Mutating a nanobody against an AraC-type domain

The target is an AraC-type arabinose-binding/dimerisation domain-containing protein from Actinomycetes.

Target sequence: MKQMSFQRIRIDDALLPAVVEMFDELGEPVQVLTPDSDRPLVVHHIMGQVTLIAGGTGYVLMDDAEFAVGPGDLLVLSPRCRHSFYCPEGELTLRHWHWPQRELHTDRTILRDVAPFTAGSPAGEVDAR

Starting nanobody, numbered sequentially rather than by an antibody scheme: QVQLVESGGGSVQAGGSLRLSCAASGYTISDYTMAWFRQAPGKGDERVAVIGLGGYWTNYADSVKGRFTISQDNAKNTVYLQMNSLKPEDTALYYCASTREGRSYNEPDNWGQGTQVTVSS

This is the structural model for those sequences.
Amino acid sequence: MKQMSFQRIRIDDALLPAVVEMFDELGEPVQVLTPDSDRPLVVHHIMGQVTLIAGGTGYVLMDDAEFAVGPGDLLVLSPRCRHSFYCPEGELTLRHWHWPQRELHTDRTILRDVAPFTAGSPAGEVDAR
Amino acid sequence: QVQLVESGGGSVQAGGSLRLSCAASGYTISDYTMAWFRQAPGKGDERVAVIGLGGYWTNYADSVKGRFTISQDNAKNTVYLQMNSLKPEDTALYYCASTREGRSYNEPDNWGQGTQVTVSS
Repeated sequence: MKQMSFQRIRIDDALLPAVVEMFDELGEPVQVLTPDSDRPLVVHHIMGQVTLIAGGTGYVLMDDAEFAVGPGDLLVLSPRCRHSFYCPEGELTLRHWHWPQRELHTDRTILRDVAPFTAGSPAGEVDAR
Repeated sequence: QVQLVESGGGSVQAGGSLRLSCAASGYTISDYTMAWFRQAPGKGDERVAVIGLGGYWTNYADSVKGRFTISQDNAKNTVYLQMNSLKPEDTALYYCASTREGRSYNEPDNWGQGTQVTVSS
């Protein structure tokens, strides 16, 4: 059986506010993505990651799999899962928690810088590895 | 039932151009990751180009970057591969593939039958 590097879990809509409050208590900054945001493909070497979609809609590329995401999606990433979150329209609000806690820049490799949707490139010309 | 049908293959001289088409039926291509693969004699399959859900990103093999362009026309439910500055080493059977949301685009769900491209020196 192929071991998965990530899982997608659906939070009941009625529970979403409480889960957001839990992330507030964990203390990592809210990330809001827009079409102006960079879309790097990144990997963490030691840390696992939990990411809640707290609002809006967008997309995620995890390893070689791509999902549309919206509020209530909870993503659990093992170390070394390559990932990119992006928002072609509107806003996408993300809540993260990394474990074990480390400085992100010391454990994160940017595998590919990807220009924002608003950088003047047609949507289909932006490379992601 | 989904079906992918390639067309536009043929013979050209080195330096020439061809445009491959992949018409899809039974589903909406913008809901899938679409890709072009090729198989040259004596070589394994090579993923040449991929276009993501909604057409929001593309990726190319190093061997074709700058020369080939993947695109899609949602109104025609068709994926294209524009091939410019063709070289003899581009000679291969080219086929398109689709991958459902949430699955690896290295292991596509559906494949076309392929169209032959031959580049003579």

Every structure and binding effect described here is computed, not measured.

1. What happens when G54R puts a long, charged side chain into the binder's CDR2? Predicted affinity increases. The glycine has no steady contact, and the arginine only grazes target Y59, so direct contacts explain little. Nearby, binder N59 settles against target R112, while binder W57 and T58 lose contacts with target Y86 and V126, respectively. This candidate becomes the running best.

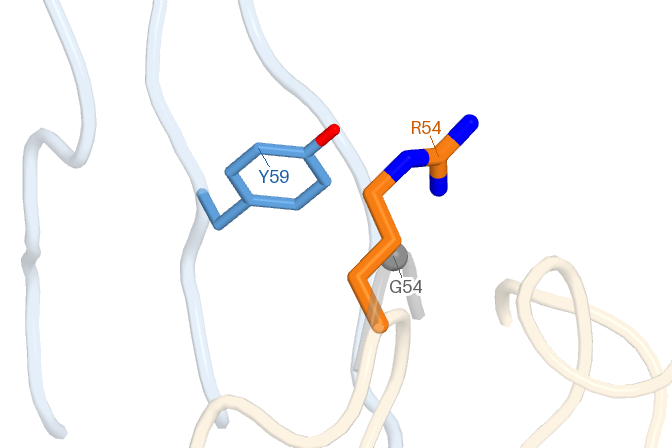
G54R beside target Y59, with the old side chain gray, the new one orange and target residues blue, as in all the close-ups. The close-ups each come from a single predicted structure, whose polar contacts are dashed; the text follows the consensus of the predictions, so the two can differ.

2. What does Y105A, which removes a ring from CDR3, do? Predicted affinity is about the same. Alanine keeps both the backbone hydrogen bond and the packing with target D64, suggesting that the ring is dispensable. Binder framework residue R47 gains a salt bridge to D64, but the running best stays as it is.

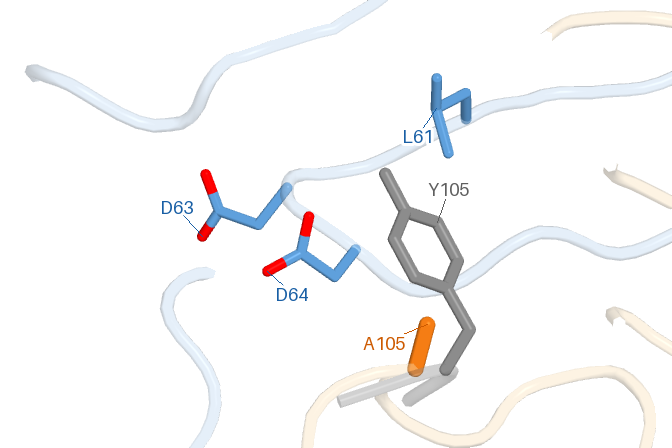
Y105A with target L61, D63 and D64.

3. And the same trimming in CDR2, with L53A? The candidate is less likely to bind, by the model. Leucine lies against target Y59 and E66, whereas alanine keeps only the backbone hydrogen bond to E66, and binder N59 also leaves target R112. The lost nonpolar surface probably accounts for the cost.

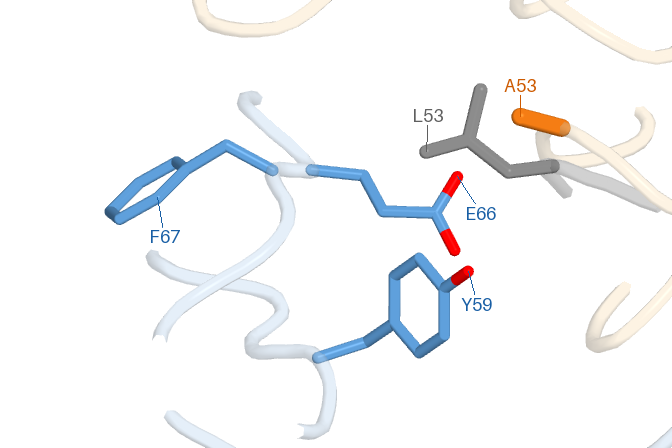
L53A with target Y59, E66 and F67.

4. How does a short, branched side chain fare in CDR2, with R54V? Predicted affinity decreases. Valine brushes target Y59 just as arginine does. Binder W57 gains contact with target V126, but binder N59 loses the contact with target R112 that arrived with R54, so the effect may be indirect. Arginine stays.

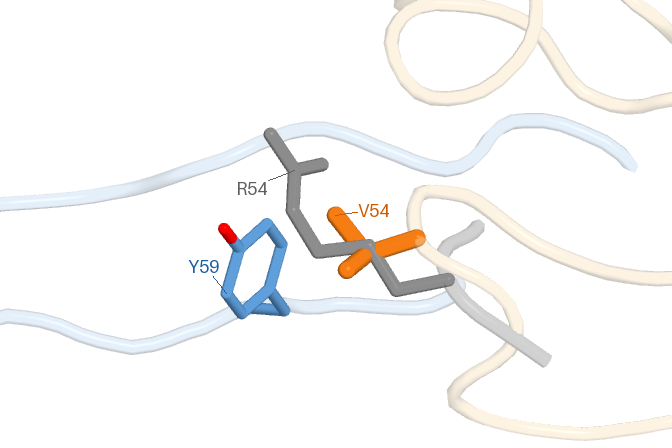
R54V beside target Y59.

5. What follows when W57R trades a CDR2 ring for a charge? By the model, binding becomes more likely. Tryptophan rests on target L61 and E66 and hydrogen-bonds to E66. Arginine lies along target L61 and Y86 and hydrogen-bonds to S84 and the backbone of R39. Its long stem and polar tip may together outweigh the nearby positive charges of target R39 and R112. This is the new running best.

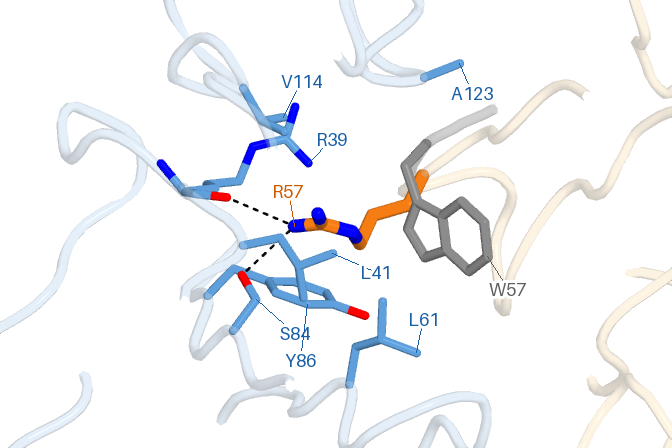
W57R among target R39, L41, L61, S84, Y86, V114 and A123.

6. What about making a CDR3 position nonpolar with E101L? Predicted affinity decreases sharply. Glutamate sits against target F67 and hydrogen-bonds to the backbone of A68. Leucine might seem a natural partner for phenylalanine, yet the model finds no reliable placement for this binder, leaving no new contacts to interpret. E101 remains.

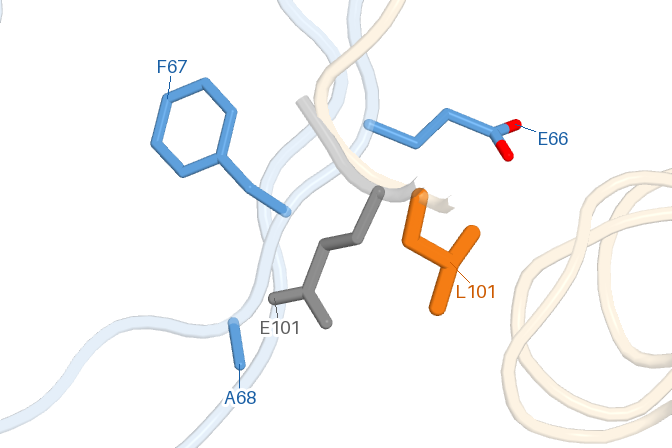
E101L with target E66, F67 and A68.

7. Does S104N, a swap of small polar residues in CDR3, make a difference? Predicted affinity hardly moves. Both residues only skim target D64 and A65, so the amide apparently finds no useful partner. The running best is unchanged.

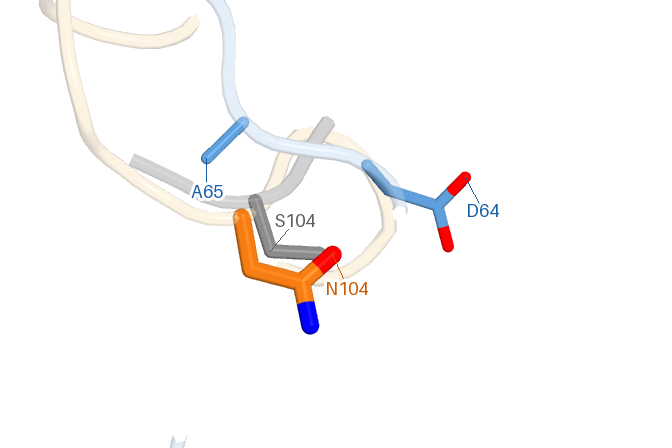
S104N beside target D64 and A65.

8. What if I29V in CDR1 is combined with S104N and Y105A? Predicted affinity increases. Neither residue at binder position 29 holds a steady contact, and N104 still skims target D64 and A65. A105 keeps the backbone bond to D64 without tyrosine's packing, and binder R47 again forms a salt bridge to D64. That bridge brought no gain in candidate 2, and both CDR3 mutations were neutral alone, so no single cause stands out. All three enter the running best.

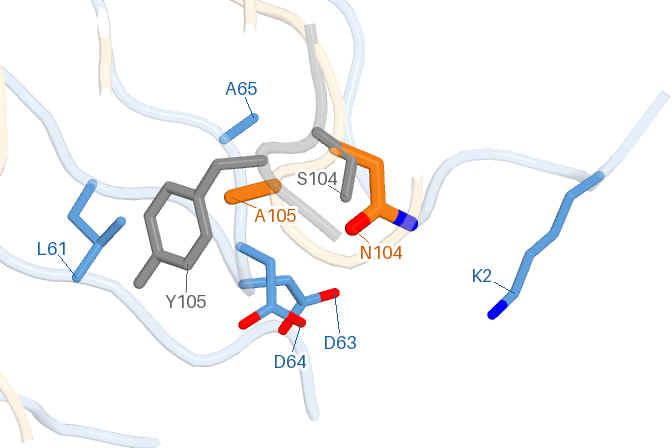
Y105A and S104N with target K2, L61, D63, D64 and A65.

9. How does CDR2 take I51V, R57Y and T58F together? The candidate is about as likely to bind, by the model. Binder position 51 stays out of steady contact. Y57 rests on target L61 and E66 instead of L61 and Y86, and removes the like charge near R112. Where T58 has only glancing contacts, F58 meets target A123 and G124 and bonds through its backbone to R112. The binder shifts, however, and its L53 leaves target F67. Gains and losses may cancel, and none of these mutations is kept.

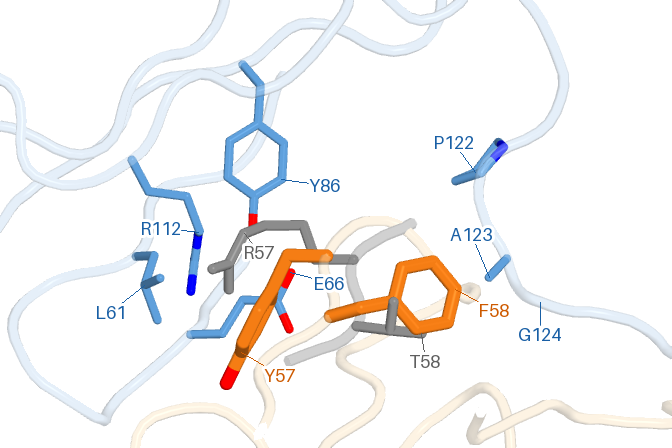
R57Y and T58F with target L61, E66, Y86, R112, P122, A123 and G124.

10. What does L53A do in the present running best? Predicted affinity decreases steeply. The leucine now covers target F67 as well as Y59 and E66, and with alanine no dependable complex emerges. Together with candidate 3, this suggests that its bulk anchors CDR2.

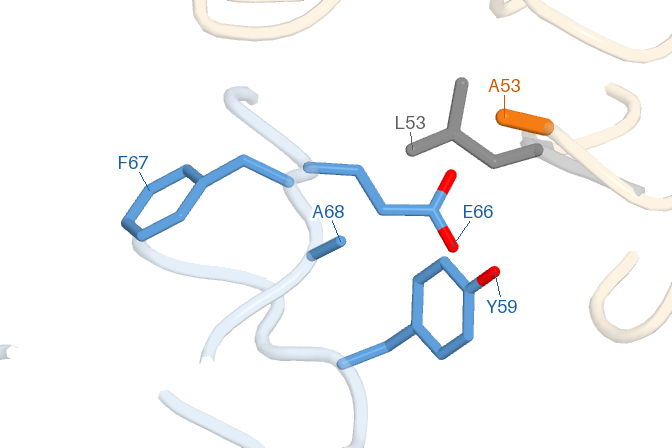
L53A laid onto the earlier design's pose, with target Y59, E66, F67 and A68.

11. What comes of G102W, the largest side chain in place of the smallest in CDR3? Binding becomes far less likely, by the model, which cannot settle on a position for the binder. Glycine forms a backbone-to-backbone hydrogen bond with target E66. So close an approach probably leaves no room for tryptophan, or needs glycine's flexibility. G102 stays.

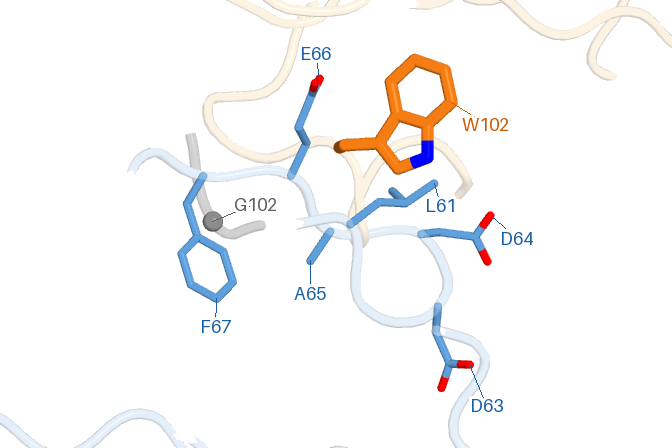
G102W laid onto the earlier design's pose, with target L61, D63, D64, A65, E66 and F67.

12. How about reversing a CDR3 charge with E101R? Predicted affinity decreases greatly, and no trustworthy arrangement replaces the one in which glutamate meets target F67 and A68. Since neutral leucine also fares badly, charge reversal need not be the cause. The mutation is dropped.

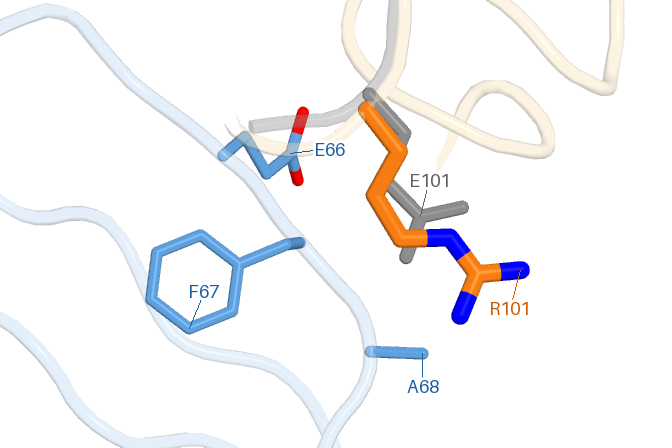
E101R laid onto the earlier design's pose, with target E66, F67 and A68.

13. Does the choice of basic residue in CDR2 matter, as in R54K? Predicted affinity is essentially level. Lysine grazes target Y59 as arginine does. Set beside glycine and valine, this hints that length or positive charge helps, though the contacts do not show how. The running best keeps R54.

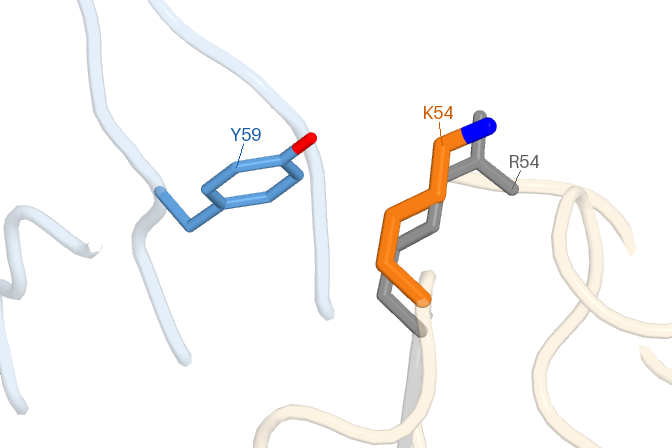
R54K beside target Y59.

14. What results from L53V and Y56I in CDR2, with E101D in CDR3? The model makes this candidate much less likely to bind and offers no credible complex. All three shrink side chains that touch the target. Besides the contacts of binder L53 and E101, this puts at risk those of Y56, which lies against target Y59, Y86, P88 and F117 and bonds through its backbone to R39. The blame cannot be divided, and all three are discarded.

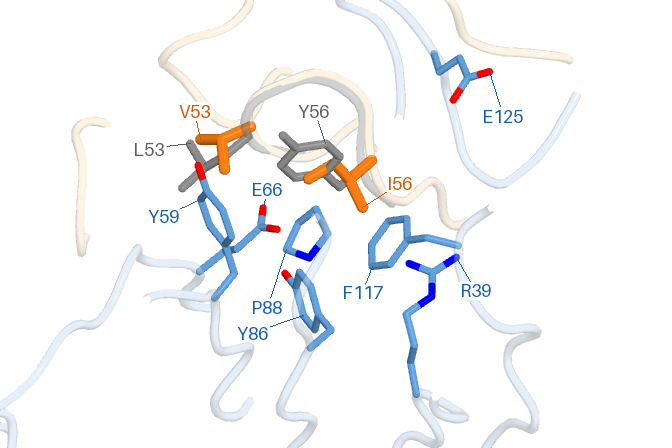
Y56I and L53V laid onto the earlier design's pose, with target R39, Y59, E66, Y86, P88, F117 and E125.

15. Where do three rings lead, with T33F in CDR1 and R54H and R57F in CDR2? Predicted affinity decreases by a wide margin. F33 only brushes target L61 and E66, much as threonine brushes E66. H54 gains packing and a hydrogen bond with target Y59, and binder N106 packs against target D64, while F57 keeps target L61 but loses Y86. These contacts do not explain so large a drop, and no mutation can be singled out. The running best stands.

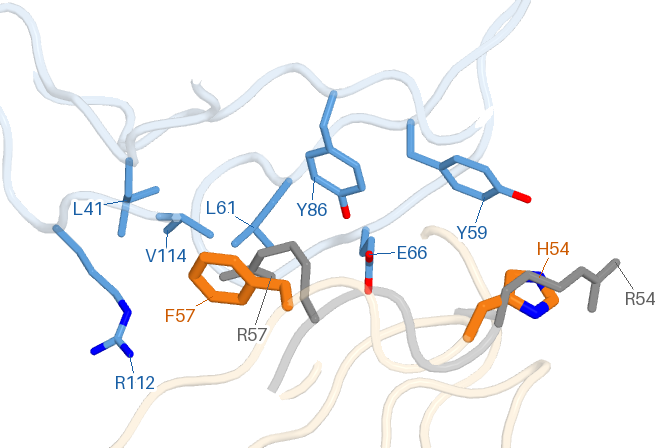
R57F and R54H with target L41, Y59, L61, E66, Y86, R112 and V114.

16. How does the arginine-to-lysine swap go at another CDR2 position, with R57K? Predicted affinity decreases drastically, and the binder has no reliable placement. Arginine lies against target L61 and Y86, so its flat tip may offer a surface that lysine lacks. Positive charge alone appears insufficient, and R57 is retained.

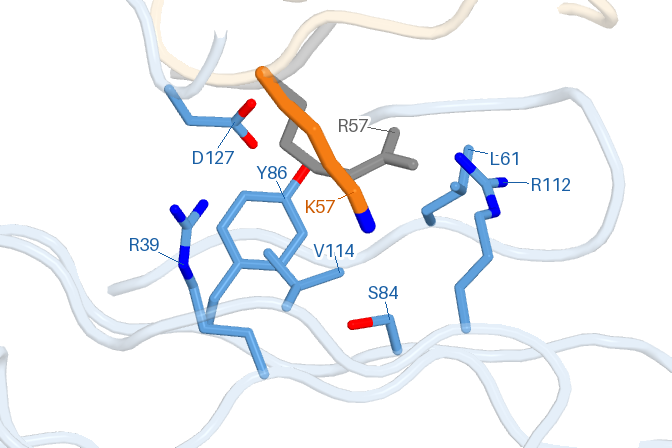
R57K laid onto the earlier design's pose, with target R39, L61, S84, Y86, R112, V114 and D127.

17. What happens when E101P stiffens CDR3? Predicted affinity holds about steady. Proline keeps the contact with target F67 but loses the hydrogen bond to A68, so neither that bond nor the negative charge seems essential. Proline may support a loop shape that leucine and arginine do not. The running best keeps glutamate.

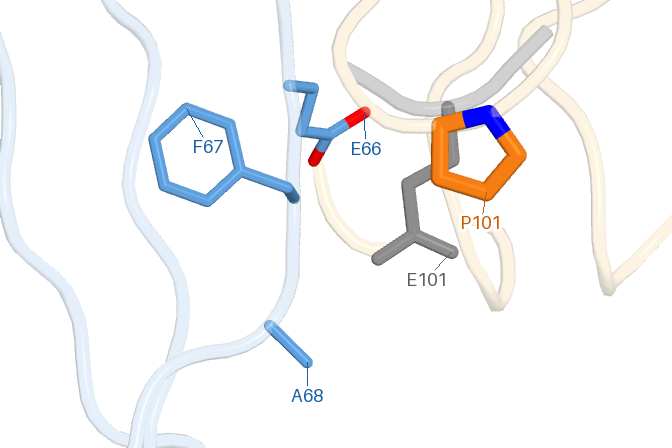
E101P with target E66, F67 and A68.

The best design overall is candidate 8, carrying I29V, G54R, W57R, S104N and Y105A. Its interface is modelled with confidence, and it is predicted to be far more likely to bind than the starting nanobody.

Final sequence: QVQLVESGGGSVQAGGSLRLSCAASGYTVSDYTMAWFRQAPGKGDERVAVIGLRGYRTNYADSVKGRFTISQDNAKNTVYLQMNSLKPEDTALYYCASTREGRNANEPDNWGQGTQVTVSS

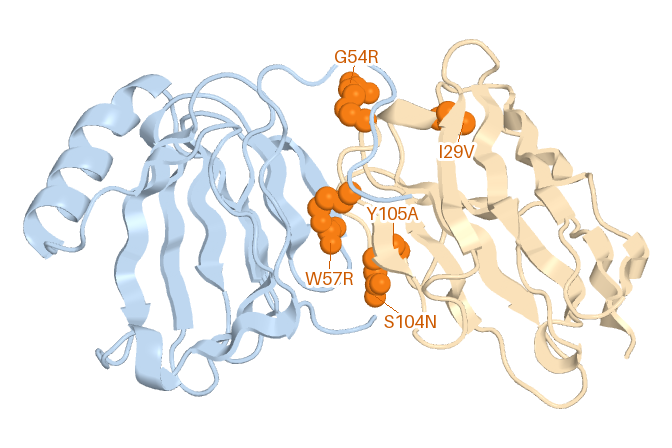
The whole final complex, with the target pale blue, the binder pale orange and side chains that differ from the start as orange spheres.

What does this target want from a binder? In CDR2, the predictions favor leucine's nonpolar bulk at 53, against target Y59, E66 and F67, and arginine or lysine at 54. They favor arginine at 57, across target L61 and Y86, with binder N59 resting on target R112. Binder Y56 fills a largely aromatic patch of the target, although it is never mutated alone.

In CDR3, the predictions favor glutamate or proline at 101, against target F67, and glycine at 102 for the backbone bond to target E66. Alanine suffices at 105, whose backbone joins binder R47 and N106 in holding target D64. The changes to avoid, by the model, are alanine at 53, valine at 54, lysine at 57, leucine or arginine at 101, and tryptophan's bulk at 102.